# A nanobody for a phosphopantetheine-binding protein

The surface this binder covers is made of two helical stretches and the loops beside them, where aspartates mingle with leucine, valine and alanine. It belongs to a phosphopantetheine-binding protein from Actinomycetes, and the sequence may be just one domain of that protein. All the structures and binding outcomes here come from computation, and none is a measurement.

Target: MTESIAIDFDTVYTLVRNVLVDLGVDGDEFHADAKFDDLDVDSLDIADLMTAIKKEYGIEIPRNELAGVTVRGFVDRVLGSAA

Starting binder, a 123-residue nanobody: QVQLQESGGGLVQAGSSLRLACAATGSISKFKHLGWYRQAPGKQRGMVAIISKFGVIVYADSVKGRFTISRDNAKNTVYLQMNSLKPEDTATYYCHANIREKIYGILVSLNYWGQGTQVTVSS

Backbone model:
């Protein structure tokens, strides 16, 4: 049995923040209630985020599920999928 | 400033392979993604392949299955392996880098291009 990675809100939030800031998102605009629509990310940025999530947690979330989604909503979805 | 230098172009027969390389210098830490574009005489420059920072790859439909983009992060070099070359692939191939930067509080997208390398595929 593969050892499970410990996952909580702060861990996933930090990963999402680090990936997006690395891709050029303004860290000052990044917070839990920010919507992906408002973070000035393009389709390749979203694909990179999904790749990082899949690499770390084995979870695939299609980009079209991010319309109107907040950072908190996305993190909650990742946590729900990992459970 | 990012500087991009292509190499590996040439004249080959249809069905042959070539490998292009693009060495990137300058402010590489700001790199968002790298790619290859091509332009034949009288046509607009078109995307061939893009590889992102986290390894997402996109190909033009016309090259899918024949071309492979790859990246050597240690050498800041991007490669384009071109197999099963056709006369239609004849073009100047340009390396491209896209960098997203915050300038005076405004997020801007900057594009850098190499000088180009000629690929000619004869029948």

Numbering runs sequentially along each chain and follows no antibody scheme. Swaps are always in the binder, whose three binding loops are CDR1, CDR2 and CDR3. Each variant is made from the baseline, the best design so far, and compared with it. The starting binder has no reliable placement on the target, so we begin without knowing its contacts.

## 1. Positions 52 and 53

Q: Consider S to L at position 52 with K to H at position 53, both in CDR2. Are they worth making?

A: Probably not, as binding is predicted to fall, and we keep the baseline. The variant has no reliable placement either. Losing a positive charge might matter against an acidic target, but there are no contacts to confirm that.

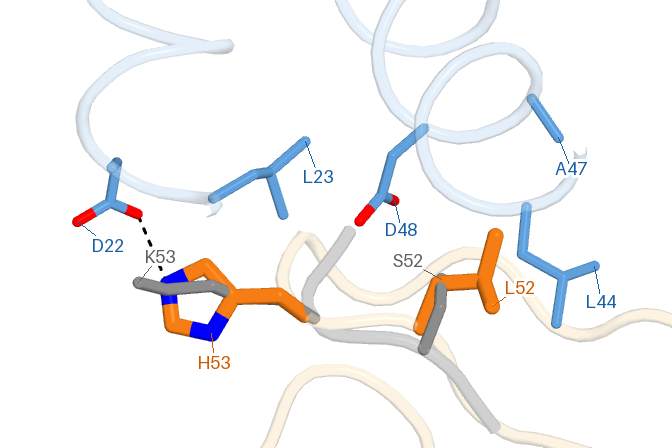
S to L at 52 and K to H at 53 near target D22, L23, L44, A47 and D48, with old side chains gray, new ones orange and target residues blue. Each close-up shows one of several predicted models, with close polar atoms joined by dashes; the text follows the consensus of the predictions, so the two can differ.

## 2. Positions 101 and 102

Q: In CDR3, where no partners are yet known, we swap E to G at position 101 and K to R at position 102. Which way does predicted binding move?

A: It stays about flat, and neither swap is kept. The pair removes a negative charge and preserves a positive one, yet the binder's position remains uncertain.

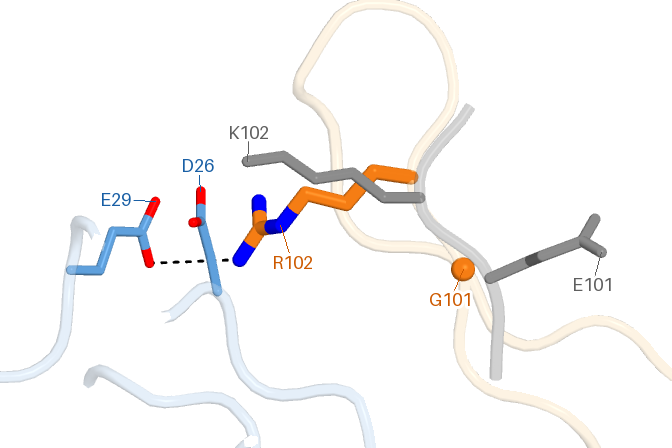
E to G at 101 and K to R at 102, with target D26 and E29.

## 3. Position 54

Q: We need a binder at least as good as the baseline. Does F to G at position 54, a CDR2 residue with no established contacts, clear that bar?

A: No, it is predicted to fall short, and the baseline stands. Glycine removes the ring and loosens the backbone. Either could be costly, and without a dependable pose we cannot say which.

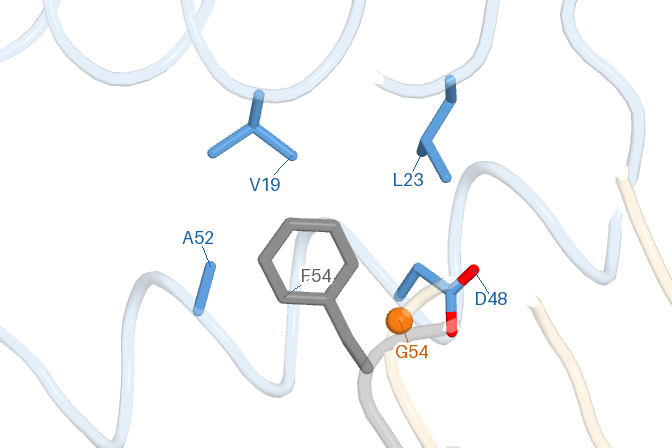
F to G at 54, with target V19, L23, D48 and A52.

## 4. Positions 53 and 54

Q: Would you expect K to H at position 53 with F to I at position 54 to destabilise the complex? Neither old residue has a known partner.

A: Yes, the complex is predicted to be less stable, so both swaps are dropped. Isoleucine keeps position 54 hydrophobic with a different shape, but the pose is still unresolved and the blame cannot be divided.

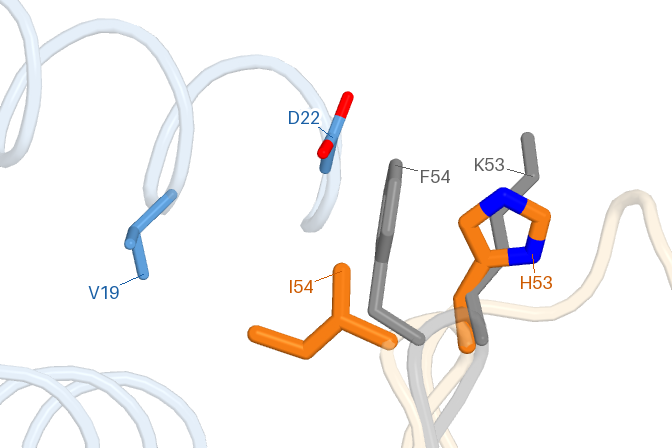
K to H at 53 and F to I at 54, with the old binder laid onto the new pose near target V19 and D22.

## 5. Position 52

Q: The partners of binder S52 are still unknown. Does S to D at position 52 improve, impair or maintain binding?

A: It is predicted to impair binding, and serine stays. No trustworthy pose emerges, though an extra negative charge is plausibly unwelcome near so many aspartates.

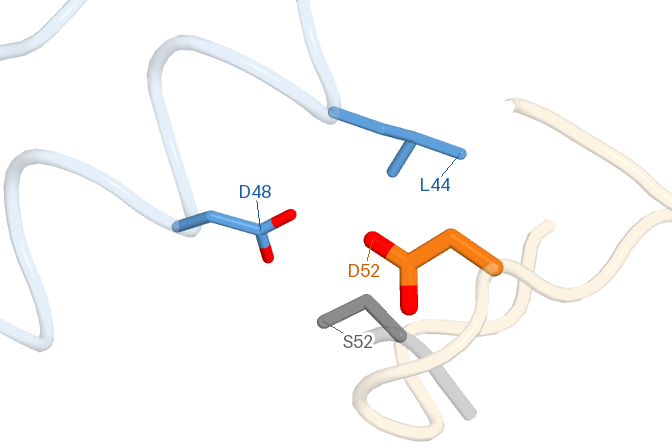
S to D at 52, with target L44 and D48.

## 6. Position 54

Q: F to Y at position 54 adds one hydroxyl to a ring whose contacts we do not know. Does that hurt or help?

A: It helps predicted binding, and this variant becomes the baseline. We also get our first credible pose. Binder Y54 rests against the target's helical V19, L23, D48 and A52. Its side chain hydrogen-bonds to target D22, and its backbone to target D48.

Tyrosine seems to suit a hydrophobic patch with an acidic rim: the ring covers the patch, while the hydroxyl supplies a bond that phenylalanine cannot.

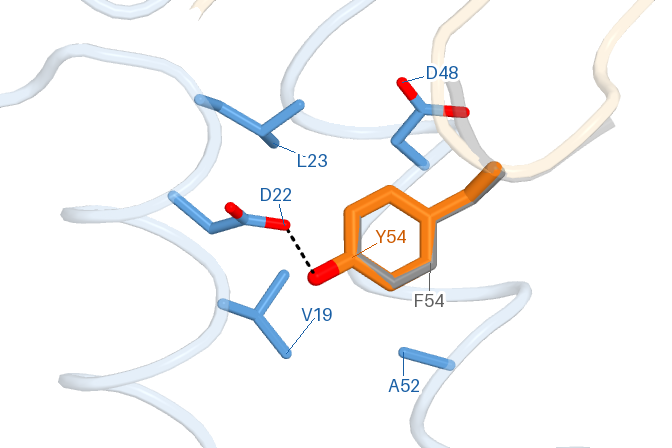
F to Y at 54, with target V19, D22, L23, D48 and A52.

## 7. Positions 52 and 102

Q: Binder S52 lies against target L44 and hydrogen-bonds to D48, while binder K102 forms salt bridges with the target's loop residues D26 and D28. Is it worth trying S to R at position 52 with K to L at position 102?

A: Probably not. Predicted binding drops sharply, the pose becomes unreliable, and the baseline stays. Arginine may be too bulky for serine's place, and leucine cannot form salt bridges. Either change could be responsible.

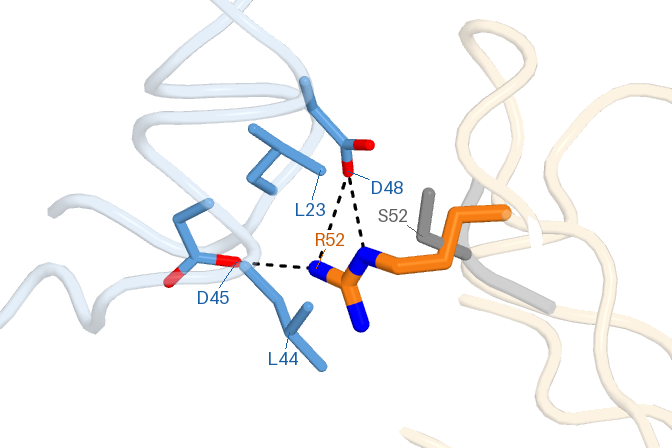
S to R at 52, with target L23, L44, D45 and D48.

## 8. Position 104

Q: Binder Y104, in CDR3, makes no lasting contact with the target. Where does predicted binding go with Y to L at position 104?

A: Almost nowhere, and we keep tyrosine. Leucine finds no consistent partner either, which suggests that this part of the loop contributes little to the interface.

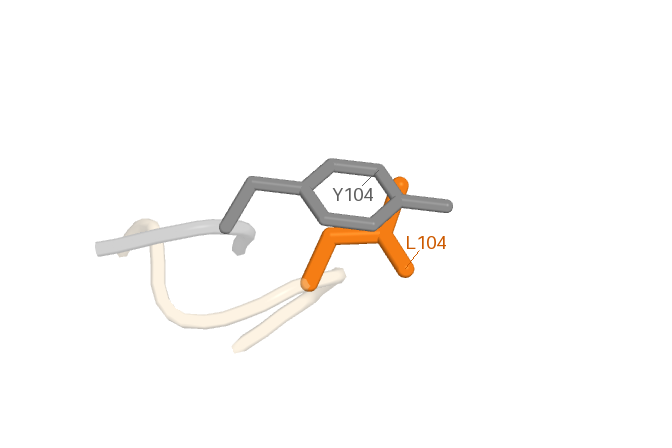
Y to L at 104, with no target residue close enough to be drawn.

## 9. Positions 54 and 100

Q: Binder Y54 covers the hydrophobic patch and bonds to target D22 and D48. In CDR3, binder R100 touches target G24, hydrogen-bonds to the backbone of D40, and forms salt bridges with D40 and D45. Does Y to W at position 54 with R to W at position 100 at least match the baseline?

A: No, it is predicted to fall far short and is discarded. The binder no longer has a clear placement. The pair gives up both a hydroxyl and a positive charge, and extra aromatic surface apparently does not compensate.

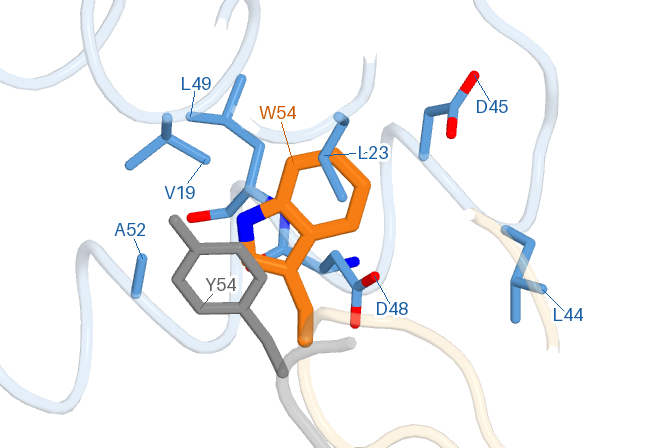
Y to W at 54, with the variant laid onto the earlier design's pose near target V19, L23, L44, D45, D48, L49 and A52.

## 10. Position 52

Q: Binder S52 touches target L44 and bonds to D48. Would you expect S to V at position 52 to destabilise the complex?

A: Yes, the predicted loss is large, the pose dissolves into uncertainty, and serine stays. Valine might look suited to a neighbouring leucine, but it is branched and cannot donate a side-chain hydrogen bond. Together with the aspartate result and the paired leucine and arginine swaps, this suggests a need for something small, neutral and polar.

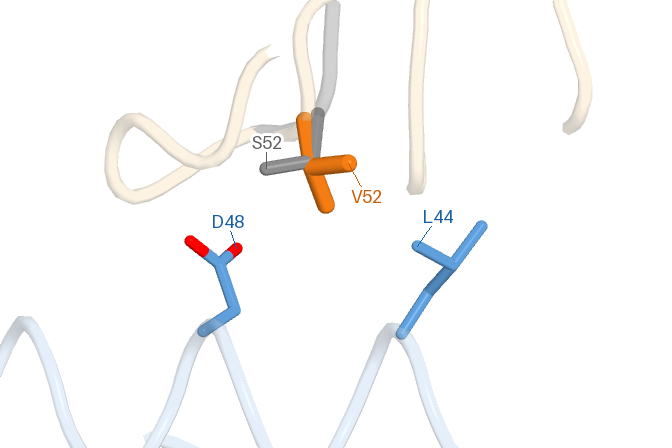
S to V at 52, with target L44 and D48.

## 11. Positions 102 and 110

Q: Binder K102 pairs with target D26 and D28, and binder L110, also in CDR3, has no regular partner. Estimate the effect of K to R at position 102 with L to F at position 110.

A: Predicted binding improves greatly, and both swaps enter the baseline. Binder R102 hydrogen-bonds to the backbone of target G24, lies against D26 and forms a salt bridge with D40. Binder R100 trades its packing against target G24 for a hydrogen bond to the backbone of L23. F110 stays clear of the target.

Arginine's broad, charged tip may help by engaging both target loops. But it brought no gain alongside G101 in variant 2, before Y54 was present, and F110 could act indirectly, so the credit belongs to the pair.

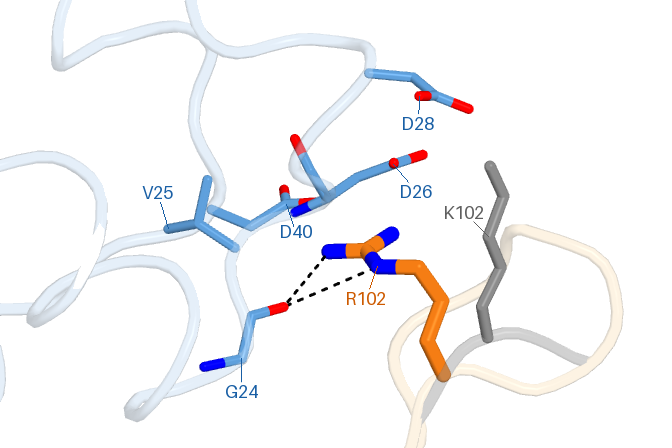
K to R at 102, with target G24, V25, D26, D28 and D40.

## 12. Positions 32 and 100

Q: Binder K32, in CDR1, forms salt bridges with target D42 and D45. Binder R100 also pairs with D45 and bonds to the backbones of L23 and D40. Does K to Y at position 32 with R to K at position 100 hurt or help?

A: It hurts predicted binding badly, and neither swap is kept. Y32 packs against target L23 and D45 and hydrogen-bonds to D45, but K100 only grazes L23. Binder R102 also loses its salt bridge to D40.

The likely cost is a broken network of charge pairs. Tyrosine is neutral, and lysine, though positive, offers fewer hydrogen-bonding directions than arginine.

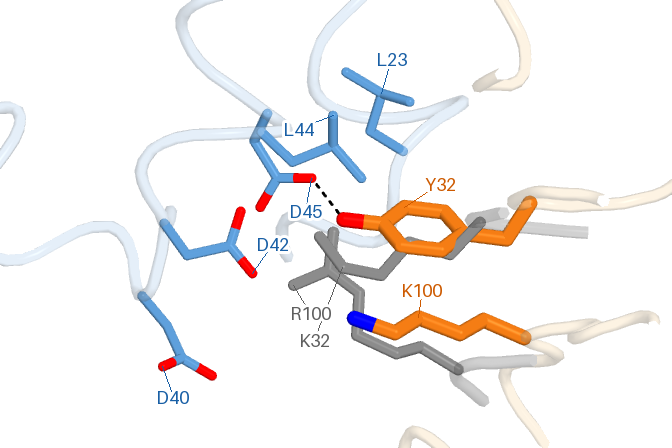
K to Y at 32 and R to K at 100, with target L23, D40, D42, L44 and D45.

## 13. Position 53

Q: Binder K53 packs against target D22 and L23, and holds D22 by both a salt bridge and a hydrogen bond to its backbone. Is K to H at position 53 worthwhile on its own?

A: Probably not, since a steep fall in binding is predicted, and lysine stays. H53 retains only the contact with L23. Elsewhere, binder K32 gains contact with target L44, while R102 loses its salt bridge to D40.

Shorter and mostly uncharged, histidine probably cannot hold D22. This swap may also have contributed to the losses in variants 1 and 4.

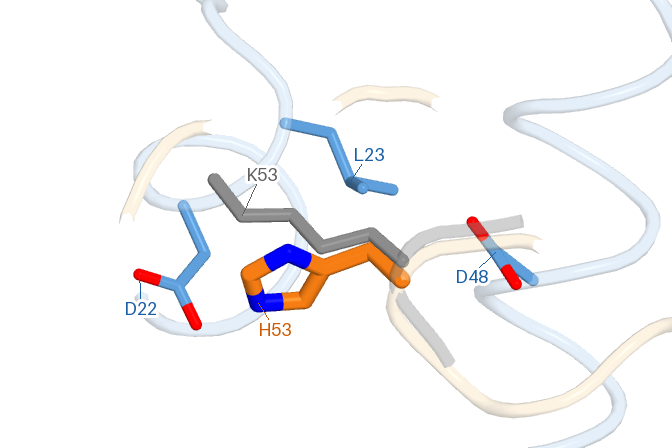
K to H at 53, with target D22, L23 and D48.

## 14. Positions 54 and 55

Q: Binder Y54 spans the patch between target D22 and D48, and its neighbour G55 just brushes D48. In which direction does predicted binding move with Y to G at position 54 and G to P at position 55?

A: Steeply downward, with no convincing pose, so the baseline holds. The ring and hydroxyl are gone, and proline may force the CDR2 turn into another shape. We cannot separate those effects.

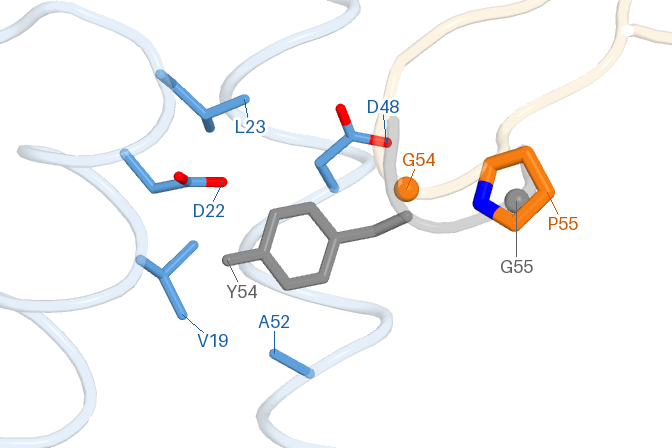
Y to G at 54 and G to P at 55, with target V19, D22, L23, D48 and A52.

## 15. Positions 54 and 56

Q: Beside Y54 and its patch, binder V56 rests on the target's helical L44, A47 and D48. Is a variant with Y to N at position 54 and V to I at position 56 at least as good as the baseline?

A: No, it is predicted to be far weaker and is set aside. Its placement is uncertain. Asparagine can hydrogen-bond but probably lacks tyrosine's reach and hydrophobic coverage. Isoleucine might crowd the helix, though it is not tested alone.

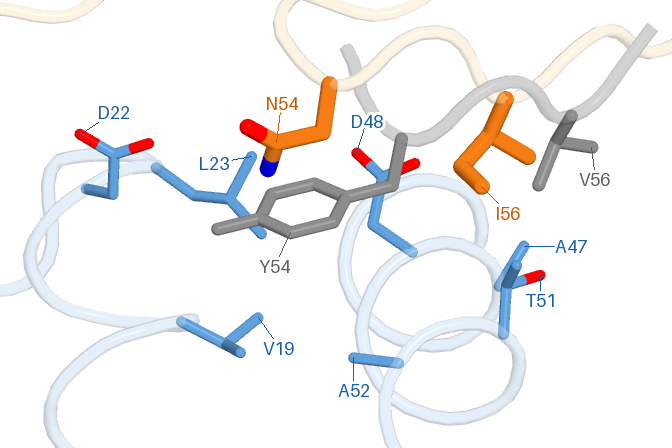
Y to N at 54 and V to I at 56, with target V19, D22, L23, A47, D48, T51 and A52.

## 16. Positions 33 and 99

Q: Binder H33, in CDR1, leans on target L44, while binder I99, in CDR3, has no persistent target contact. Would you expect H to Y at position 33 with I to L at position 99 to destabilise the complex?

A: No, the complex is predicted to be more stable, and both swaps are kept. Y33 still leans on L44, and L99 still has no partner. A larger ring might cover the leucine better, or L99 might adjust the loop, but the contacts do not explain the gain.

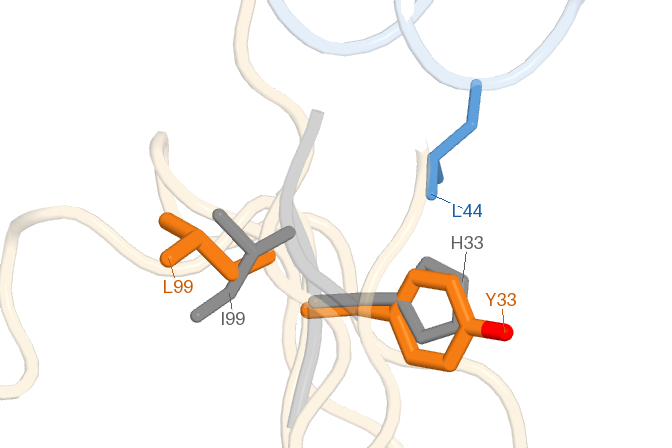
H to Y at 33 and I to L at 99, with target L44.

## What this target wants

Variant 16 is the best design overall, with a confidently modelled interface and far better predicted binding than the start. It carries Y33, Y54, L99, R102 and F110 as its changes.

Final binder: QVQLQESGGGLVQAGSSLRLACAATGSISKFKYLGWYRQAPGKQRGMVAIISKYGVIVYADSVKGRFTISRDNAKNTVYLQMNSLKPEDTATYYCHANLRERIYGILVSFNYWGQGTQVTVSS

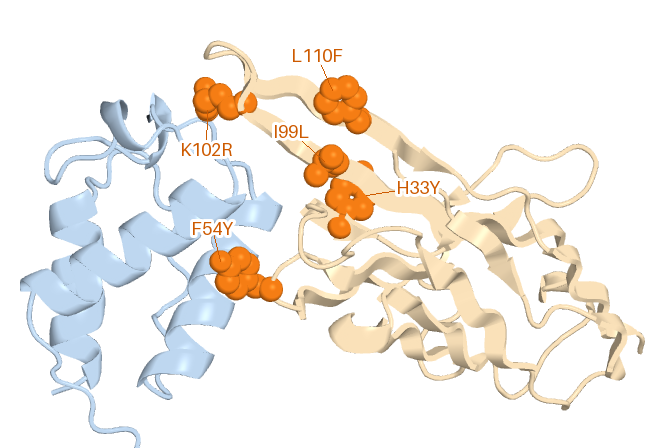
The whole final complex, with the target pale blue, the binder pale orange and side chains that differ from the start as orange spheres.

The predictions favor a CDR2 fitted closely to the target's helices. Position 54 does best with tyrosine, its ring on target V19, L23 and A52 and its hydroxyl at D22. Position 53 wants lysine's charge for that same aspartate, and position 52 wants a small hydrogen-bond donor, serine, for D48. Binder V56 and Y33 add packing on target L44.

Around this core, they favor long, positive side chains. In the final model, binder K32 pairs with target D42, R100 with D42 and D45, and R102 with D40. The two arginines also bond to the target backbone at L23 and G24, and binder L107 rests on G24. Support for positions 32, 100 and 102 comes from paired swaps, so their individual shares are uncertain, as are those of L99 and F110, which make no steady target contact.

The predictions argue against bulk or negative charge at 52, histidine at 53, giving up the tyrosine at 54, and trading the salt bridges for hydrophobic surface.